Interviewer: The target is a DUF4240 domain-containing protein from Bacillota.

Target sequence: MSNDLKMDENEFWKIIDMFDWEHEGDDETVLEEAVNYLSKKSNEEIFAFEDMLSKLLYDLDGVEYAKNIGEYSYVDEEEFFSVDNFLYARCMVIANGRDFYYHVLQHPEEMPKDMEFESLLSISREAYEQKNDEDFDYLPKFDYETYSNKSKWTG

Starting minibinder sequence: QELSKEEEEEIYKELYEFYFSLMIEALKSGDSEAKEFLFYFLIQAAKYLRKLNENSGGSSDPQRSVFAEFRRLQKEQRQ

Co-folded model of the target and the binder:
């Protein structure tokens, strides 16, 4: 838990719970309610959502998770490993909701296999640009790119 | 002990149906202990569906349906 995050975690998961999974396969429609909701919030609240998202992704950035994502799982430093594919797999863990996220956090072997939800990464940008008609260039508090959480890759 | 491809597929189908039904029961339960096994049942159901898909050379679409149904039912219980 980060003491510096501005968004209440309950609010974050309420936004995730807005996803309309009856339209699975059409990410724009799945995300529409969440994007519209955020676009009516202050810029600071949009940034706070991005910060929470970055923290949750950062906490899954580790070898124990990466070796459990299916066909393209991490093997070792000598084998090719798609850093973007792992990021998108971590996005799916968050998209499945709060209880699933914290379960997987404690049980890395239960990462979804061969699953991805890259569109999760676009929510803050889409909400900000819809609200402000300006480019979104906010840098979140946590670097969620693969390998950023160094302690979870070396032990 | 060797199993034919058809025998393996029948076993995987039975295991998928078993874990999927357990997942549904856990979702409907008010029992916190049953909910503790929910995600294990989900992952097992997805696992055996992936094995069926591999044998028939299919895509990941069937597994997506299992996770989509899980997410829909989970959302309904929060309403």
């Amino acid at each position: 838990m980060s003491n510096d995050l501005k968004m209440d975690e309950n609010e974050f998961w309420k936004i995730i719970d807005m996803f309309d999974w009856e339209h699975e396969g059409d990410d724009e429609t799945v995300l529409e309610e969440a994007v519209n909701y955020l676009s009516k919030k202050s810029n600071e609240e949009i940034f706070a959502f991005e910060d929470m998202l970055s923290k949750l992704l950062y906490d899954l950035d580790g070898v124990e998770y990466a070796k459990n994502i299916g066909e393209y799982s991490y093997v070792d430093e000598e084998e090719f490993f798609s850093v973007d594919n792992f990021l998108y797999a971590r996005c799916m863990v968050i998209a499945n909701g709060r209880d699933f996220y914290y379960h997987v956090l404690q049980h890395p072997e239960e990462m979804p296999k061969d699953m991805e939800f890259e569109s999760l990464l676009s929510i803050s940008r889409e909400a900000y640009e819809q609200k402000n008609d300006e480019d979104f260039d906010y840098l979140p508090k946590f670097d969620y790119e693969t390998y950023s959480n160094k302690s979870k890759w070396t032990g | 002990q060797e199993l034919s491809k058809e025998e393996e597929e029948e076993i995987y189908k039975e295991l998928y149906e078993f874990y999927f039904s357990l997942m549904i029961e856990a979702l409907k339960s008010g029992d916190s202990e049953a909910k503790e096994f929910l995600f294990y049942f989900l992952i097992q159901a997805a696992k055996y569906l992936r094995k069926l898909n591999e044998n028939s050379g299919g895509s990941s679409d069937p597994q997506r349906s299992v996770f989509a149904e899980f997410r829909r039912l989970q959302k309904e219980q929060r309403q």

Every structure and outcome here is a computed prediction rather than a measurement.

If you tried Ile43Phe/Gly58Ser/Gln63Phe/Glu69Gln in the binder, what would you anticipate for binding?

Designer: A large predicted decline. In the starting binder, Ile43 rests against target Phe100 and Glu110, while Gln63 meets target Met115 and hydrogen-bonds to the Lys113 backbone. Two bulky rings may fit poorly there, but the candidate has no reliable binding pose to show it. The starting design remains the incumbent, our best so far.

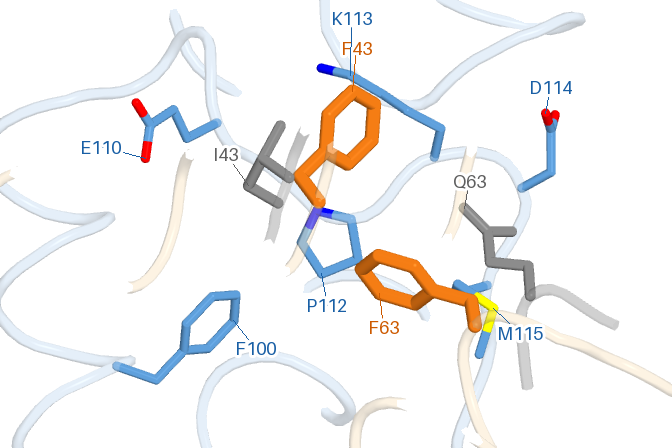
Gln63Phe and Ile43Phe near target Phe100, Glu110, Lys113 and Met115, with old side chains gray, new ones orange and target residues blue. Dashes in these pictures mark polar contacts in a single prediction; a bond that most other predictions lack is treated as absent in the text.

Interviewer: Tell me whether Lys13Gln/Arg50Ile/Phe67Tyr affects binding.

Designer: It seems to: predicted binding weakens sharply. The incumbent's Arg50 lies against target Lys113, and its Phe67 nestles among target Asn96, Phe100, Pro112 and Met115. The candidate can't be placed with confidence, and the blame can't be divided among its mutations.

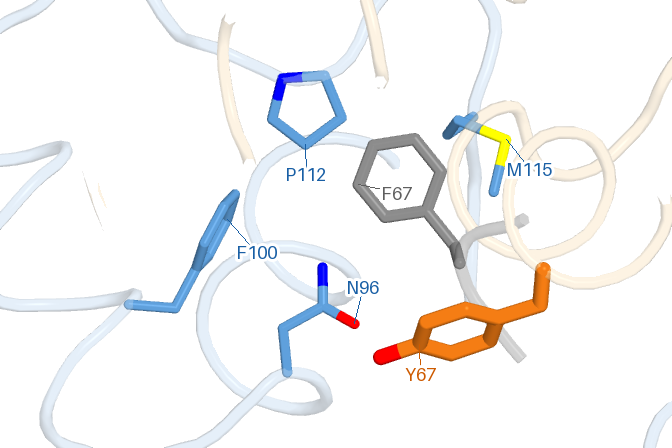
Phe67Tyr laid onto the earlier pose, among target Asn96, Phe100, Pro112 and Met115.

Interviewer: Say whether Ala68Ser raises binding.

Designer: It does, in the prediction. Ala68, on the binder's third helix, simply touches target Glu24; serine adds a hydroxyl that hydrogen-bonds to it with little extra bulk. Binder Arg71 also gains a salt bridge to that glutamate, and binder Gln74 a hydrogen bond to the target's Asn96 backbone. This polar network plausibly explains the gain, and the candidate becomes the incumbent.

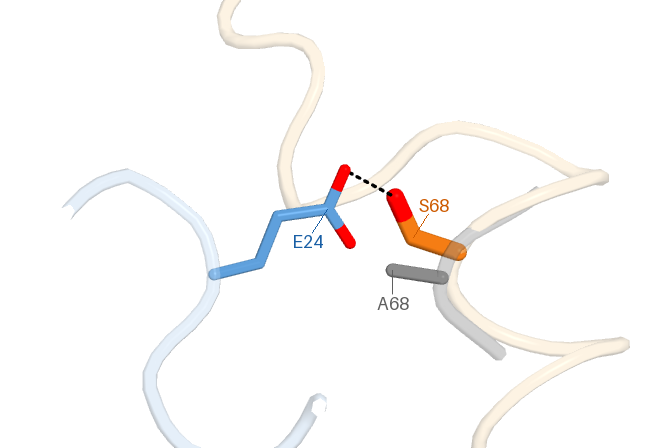
Ala68Ser beside target Glu24.

Interviewer: Is Leu42Phe/Ile43Val/Arg72Lys/Arg78Ala something I'd regret ordering, binding-wise?

Designer: Probably; predicted binding gets much worse, with no dependable pose. Alanine can't keep binder Arg78's salt bridge to target Asp17, and phenylalanine may crowd target Phe100 where leucine fits. The other mutations alter residues touching target Glu110 and Glu22, so any could contribute.

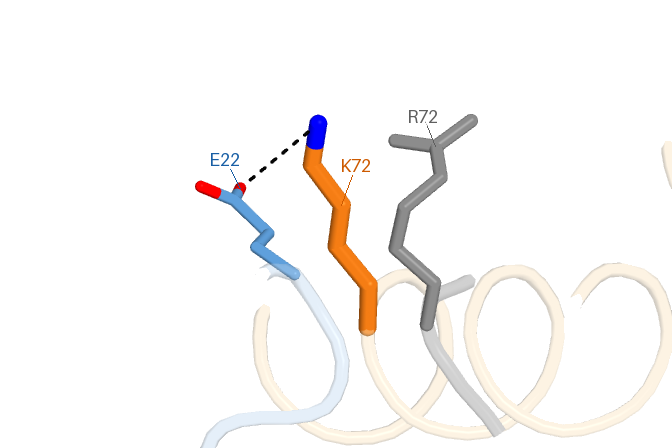
Arg72Lys beside target Glu22.

Interviewer: Does Ile43Val/Gln63Ala/Arg71Met make this a weaker binder?

Designer: Yes, far weaker as modelled. Methionine keeps binder Arg71's packing against target Trp21 and Asn96, but loses the Glu24 salt bridge and Asn96 hydrogen bond. Binder Ser68 also lets go of target Glu24, which pairs with binder Arg64 instead. Packing alone may be insufficient at position 71, though the other mutations cloud that reading.

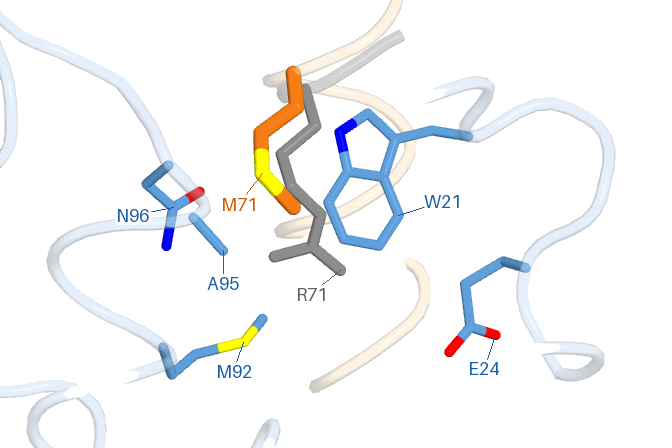
Arg71Met near target Trp21, Glu24 and Asn96.

Interviewer: Assess whether Arg71Glu damages binding.

Designer: It does; predicted binding suffers badly, and no convincing complex forms. This single mutation replaces a positive partner of target Glu24 with a shorter, negative side chain. Repulsion in place of a salt bridge is a likely cause, perhaps with poorer reach toward target Trp21 and Asn96.

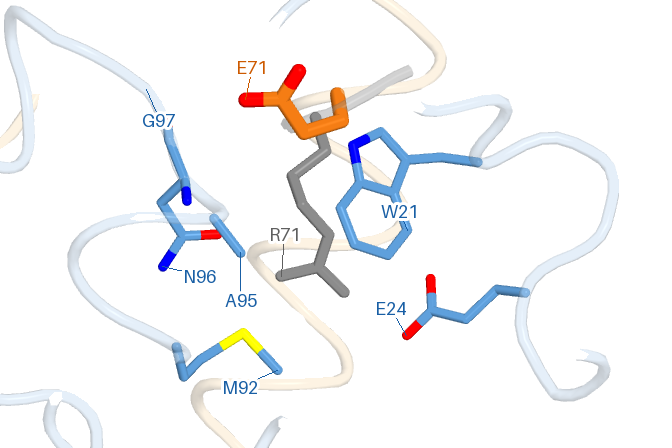
Arg71Glu laid onto the earlier pose, near target Trp21, Glu24 and Asn96.

Interviewer: What would you anticipate from Leu42Val/Pro62Tyr/Phe67Leu/Arg71His?

Designer: A steep decline in computed binding, with the pose unresolved. Binder Leu42 and Phe67 both lean on target Phe100, and smaller replacements may leave gaps around its ring. Histidine, short and mostly neutral, is also unlikely to preserve arginine's salt bridge.

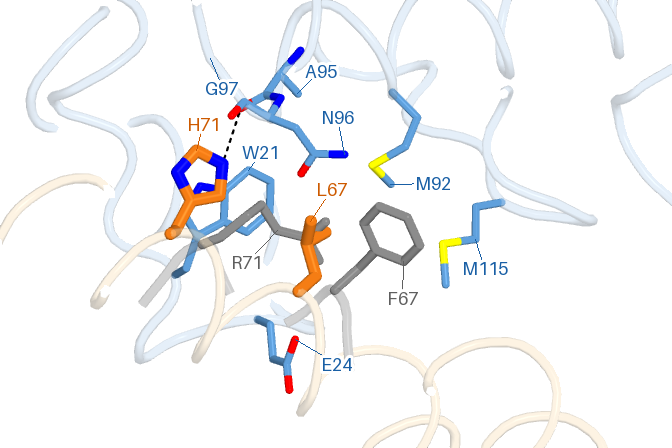
Arg71His and Phe67Leu near target Trp21, Glu24, Asn96 and Met115.

Interviewer: Tell me whether Phe39Tyr/Arg71Glu/Arg72Lys/Gln74His affects binding.

Designer: It seems to: modelled binding weakens greatly, leaving no trustworthy pose. The charge reversal at binder position 71 is damaging alone and may suffice here. We therefore learn little about adding a hydroxyl to binder Phe39, which sits against target Asp99, Phe100 and His103.

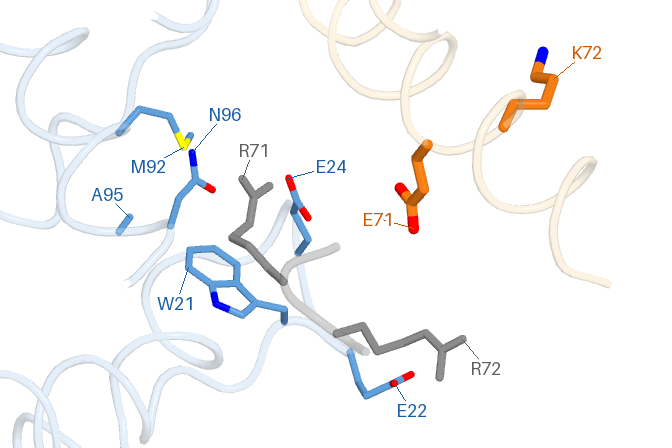
Arg71Glu and Arg72Lys laid onto the earlier pose, near target Trp21, Glu22 and Glu24.

Interviewer: Say whether Phe39Tyr/Leu42Asp/Gln63Asn/Phe67Met raises binding.

Designer: It doesn't; it lowers predicted binding severely. Binder Phe39, Leu42 and Phe67 surround target Phe100, and all change at once. Aspartate looks especially unsuitable, since burying a charge against a hydrophobic ring is costly, but without a settled pose that remains an inference.

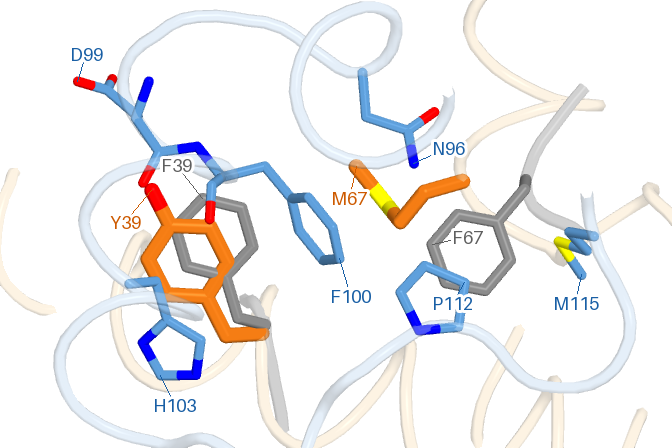
Phe39Tyr and Phe67Met laid onto the earlier pose, near target Phe100, His103 and Met115.

Interviewer: Would I regret ordering Leu42Asn/Arg50Asp/Arg71His/Lys75Asn?

Designer: Probably; expected binding gets far worse, and the docking is uncertain. The incumbent's Lys75 hydrogen-bonds to the target backbone at Met18 and Phe19, which asparagine may not reach. The candidate also gives up Arg71 and makes a hydrophobic neighbor of target Phe100 polar.

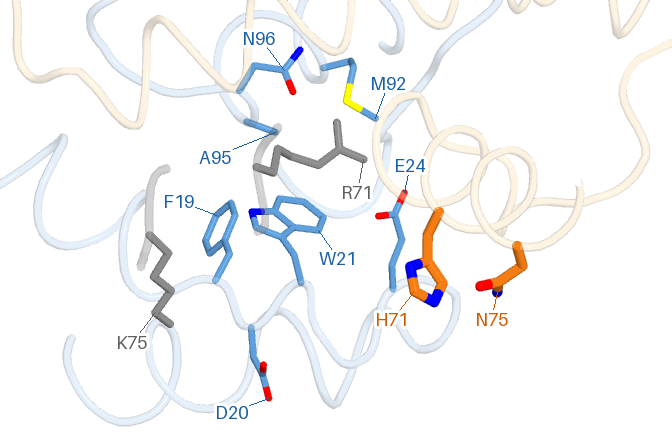
Arg71His and Lys75Asn laid onto the earlier pose, near target Phe19, Trp21, Glu24 and Asn96.

Interviewer: Does Ile43Asn/Gln63Lys/Phe67Tyr/Lys75Phe make this a weaker binder?

Designer: No, a stronger one by prediction, and the new incumbent. Binder Phe75 trades lysine's backbone hydrogen bonds for packing against target Phe19, Asp20 and Glu22, while binder Tyr67 keeps phenylalanine's contacts. The new Asn43 only grazes target Glu110, and the new Lys63 brushes target Glu24 and Gly25. The added ring surface may help, but no mutation can take sole credit.

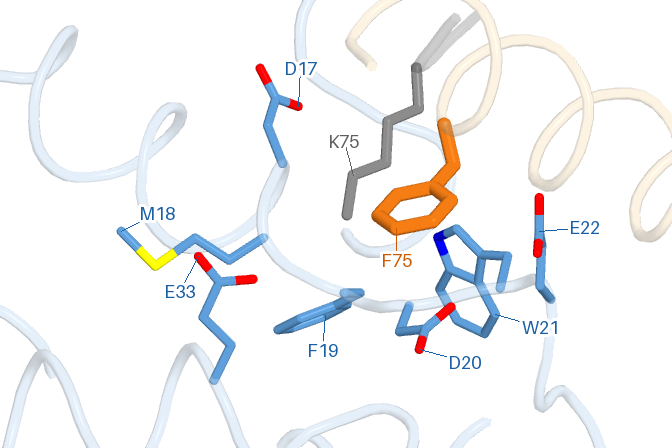
Lys75Phe near target Met18, Phe19, Asp20 and Glu22.

Interviewer: Assess whether Lys63Phe damages binding.

Designer: It does; computed binding suffers heavily. Lysine's faint contact with target Glu24 and Gly25 gives way to faint contact with target Lys113 and Met115, and binder Asn43 even gains a hydrogen bond to target Glu110. These contacts don't explain so large a drop. Possibly a useful charge is traded for a poorly buried ring.

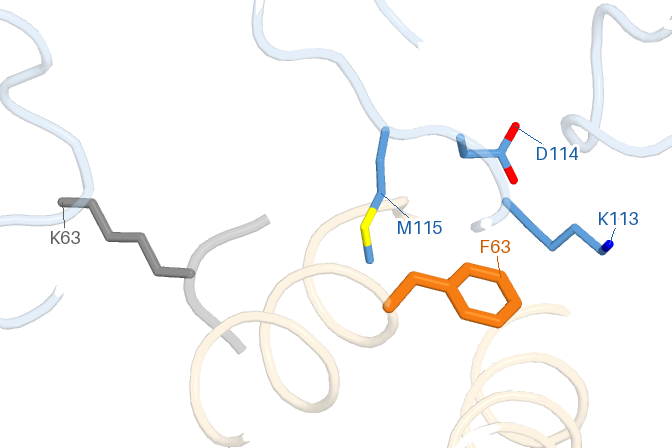
Lys63Phe near target Lys113, Asp114 and Met115, with the old binder laid onto the new pose.

Interviewer: If you tried Ile11Leu/Ile24Val/Tyr67Phe, what would you anticipate?

Designer: A predicted improvement, so all three carry forward. The restored Phe67 touches target Phe100, Pro112 and Met115 just as tyrosine does, and the two mutations in the binder's first helix make no lasting target contact. Elsewhere, binder Asn43 gains a hydrogen bond to target Glu110, and binder Phe75 reaches target Trp21. Subtle repacking is possible, but its source is unclear.

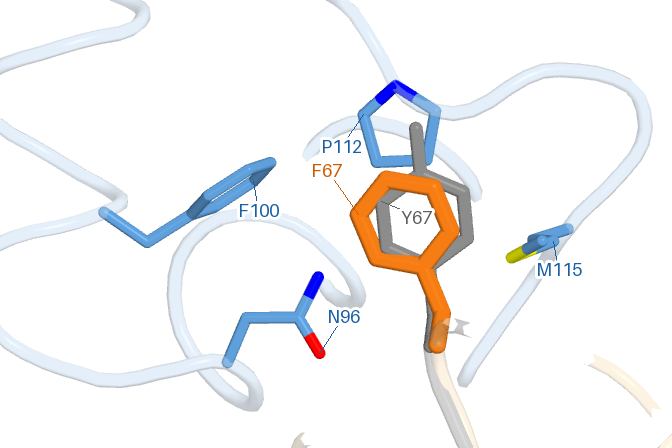
Tyr67Phe among target Asn96, Phe100, Pro112 and Met115.

Interviewer: Tell me whether Phe39Met/Leu42Tyr/Ser68Ile/Phe70Leu affects binding.

Designer: It seems to: predicted binding weakens drastically, with no credible placement. Binder positions 39, 42 and, marginally, 70 border target Phe100, so reshaping them may spoil that fit. Isoleucine at 68 also brings nonpolar bulk to a position beside the target's charged Glu24.

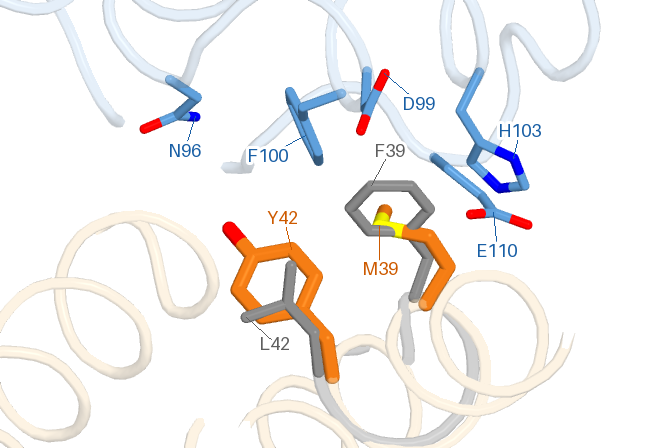
Phe39Met and Leu42Tyr laid onto the earlier pose, near target Asp99, Phe100 and His103.

Interviewer: Say whether Arg50His/Lys63Glu/Phe67Tyr/Ser68Leu raises binding.

Designer: It doesn't; modelled binding falls a long way. The incumbent's Lys63 and Ser68 both skim target Glu24, where glutamate could be repelled and leucine's side chain offers no hydrogen bond. Tyr67 is tolerated in an earlier incumbent, making it a weaker suspect, but there is no firm pose to check.

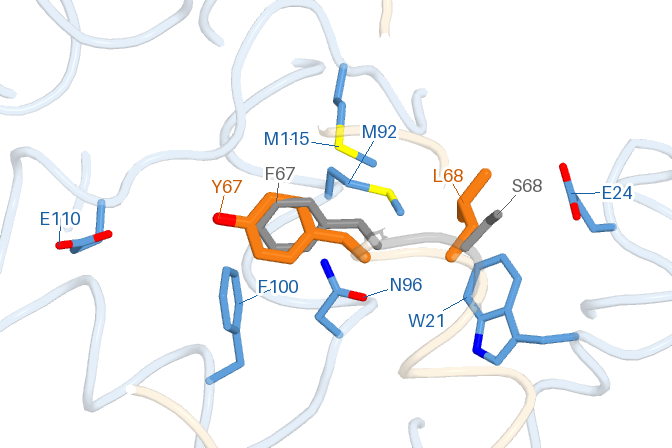
Phe67Tyr and Ser68Leu near target Glu24, Asn96, Phe100 and Met115.

Interviewer: Is Pro62Ala/Lys63Tyr/Phe75Lys/Arg78Lys something I'd regret ordering?

Designer: No, it improves predicted binding and becomes the incumbent. Binder Tyr63 settles against target Lys113 and Met115 and hydrogen-bonds to the Lys113 backbone, so its hydroxyl may supply what phenylalanine lacks. Binder Lys75 exchanges some packing for hydrogen bonds to the target backbone at Asp17, Met18 and Phe19, and binder Lys78 keeps the Asp17 salt bridge.

The new Ala62 stays off the interface. Binder Arg64 gains a hydrogen bond to the target's Asp114 backbone, while binder Asn43 and Arg50 lose packing. The credit belongs to the combination.

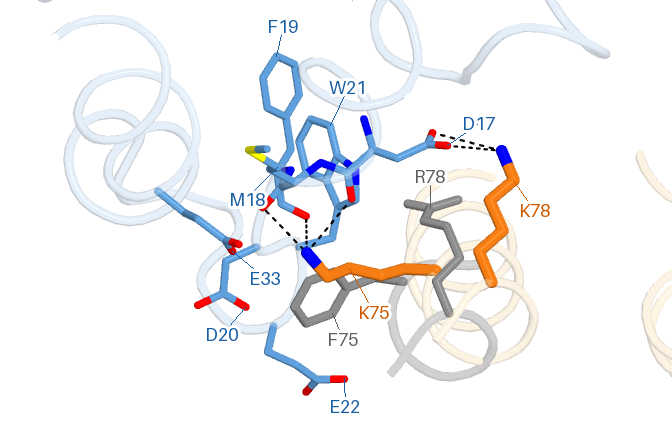
Phe75Lys and Arg78Lys near target Asp17, Met18 and Phe19.

Interviewer: Does Phe39Leu/Leu42Phe/Phe70Trp/Arg72Gln make this a weaker binder?

Designer: Yes, much weaker in the prediction, which yields no clear pose. The binder residues around target Phe100 stay hydrophobic but change size, hinting that shape matters too. However, glutamine may also lose binder Arg72's packing against target Trp21 and Glu22.

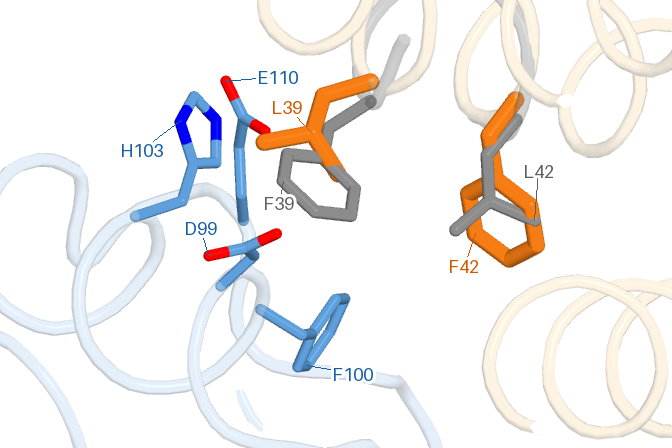
Phe39Leu and Leu42Phe laid onto the earlier pose, near target Asp99, Phe100 and His103.

Interviewer: Which design comes out best overall?

Designer: The incumbent, which differs from the start by Ile11Leu/Ile24Val/Ile43Asn/Pro62Ala/Gln63Tyr/Ala68Ser/Arg78Lys. It is predicted to bind far better, with a confidently modelled interface.

Final sequence: QELSKEEEEELYKELYEFYFSLMVEALKSGDSEAKEFLFYFLNQAAKYLRKLNENSGGSSDAYRSVFSEFRRLQKEQKQ

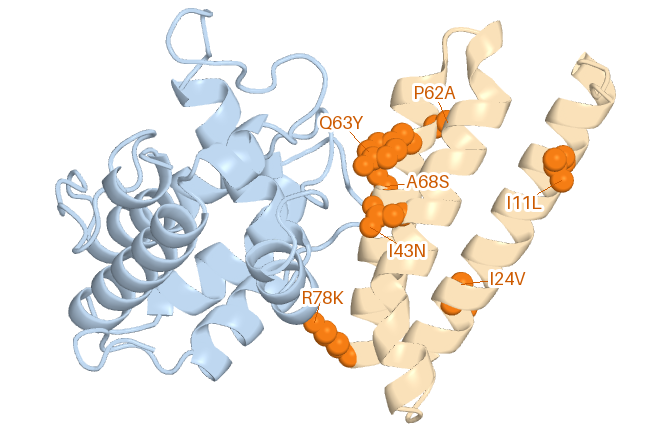
The final complex, with the target pale blue, the binder pale orange and side chains that differ from the start as orange spheres.

Interviewer: What does this target want from a binder?

Designer: The predictions favor a hydrophobic cluster around target Phe100, formed by Phe39 and Leu42 on the binder's second helix and Phe67 on its third, where tyrosine is also tolerated. Beside it, they favor a long, positive Arg71 and a small, hydrogen-bonding Ser68 to engage target Glu24, both supported by single mutations.

With evidence only from combinations, they also favor binder side chains that bond to the target backbone: Tyr63 to Lys113, and Lys75 to the stretch from Asp17 to Phe19. A positive residue at binder position 78 pairs with target Asp17.

The predictions disfavor replacing binder Arg71, especially with an acid, and putting phenylalanine at 63. Bulky hydrophobic residues at 68 and changes at 39 or 42 also look risky, though these appear only alongside other mutations.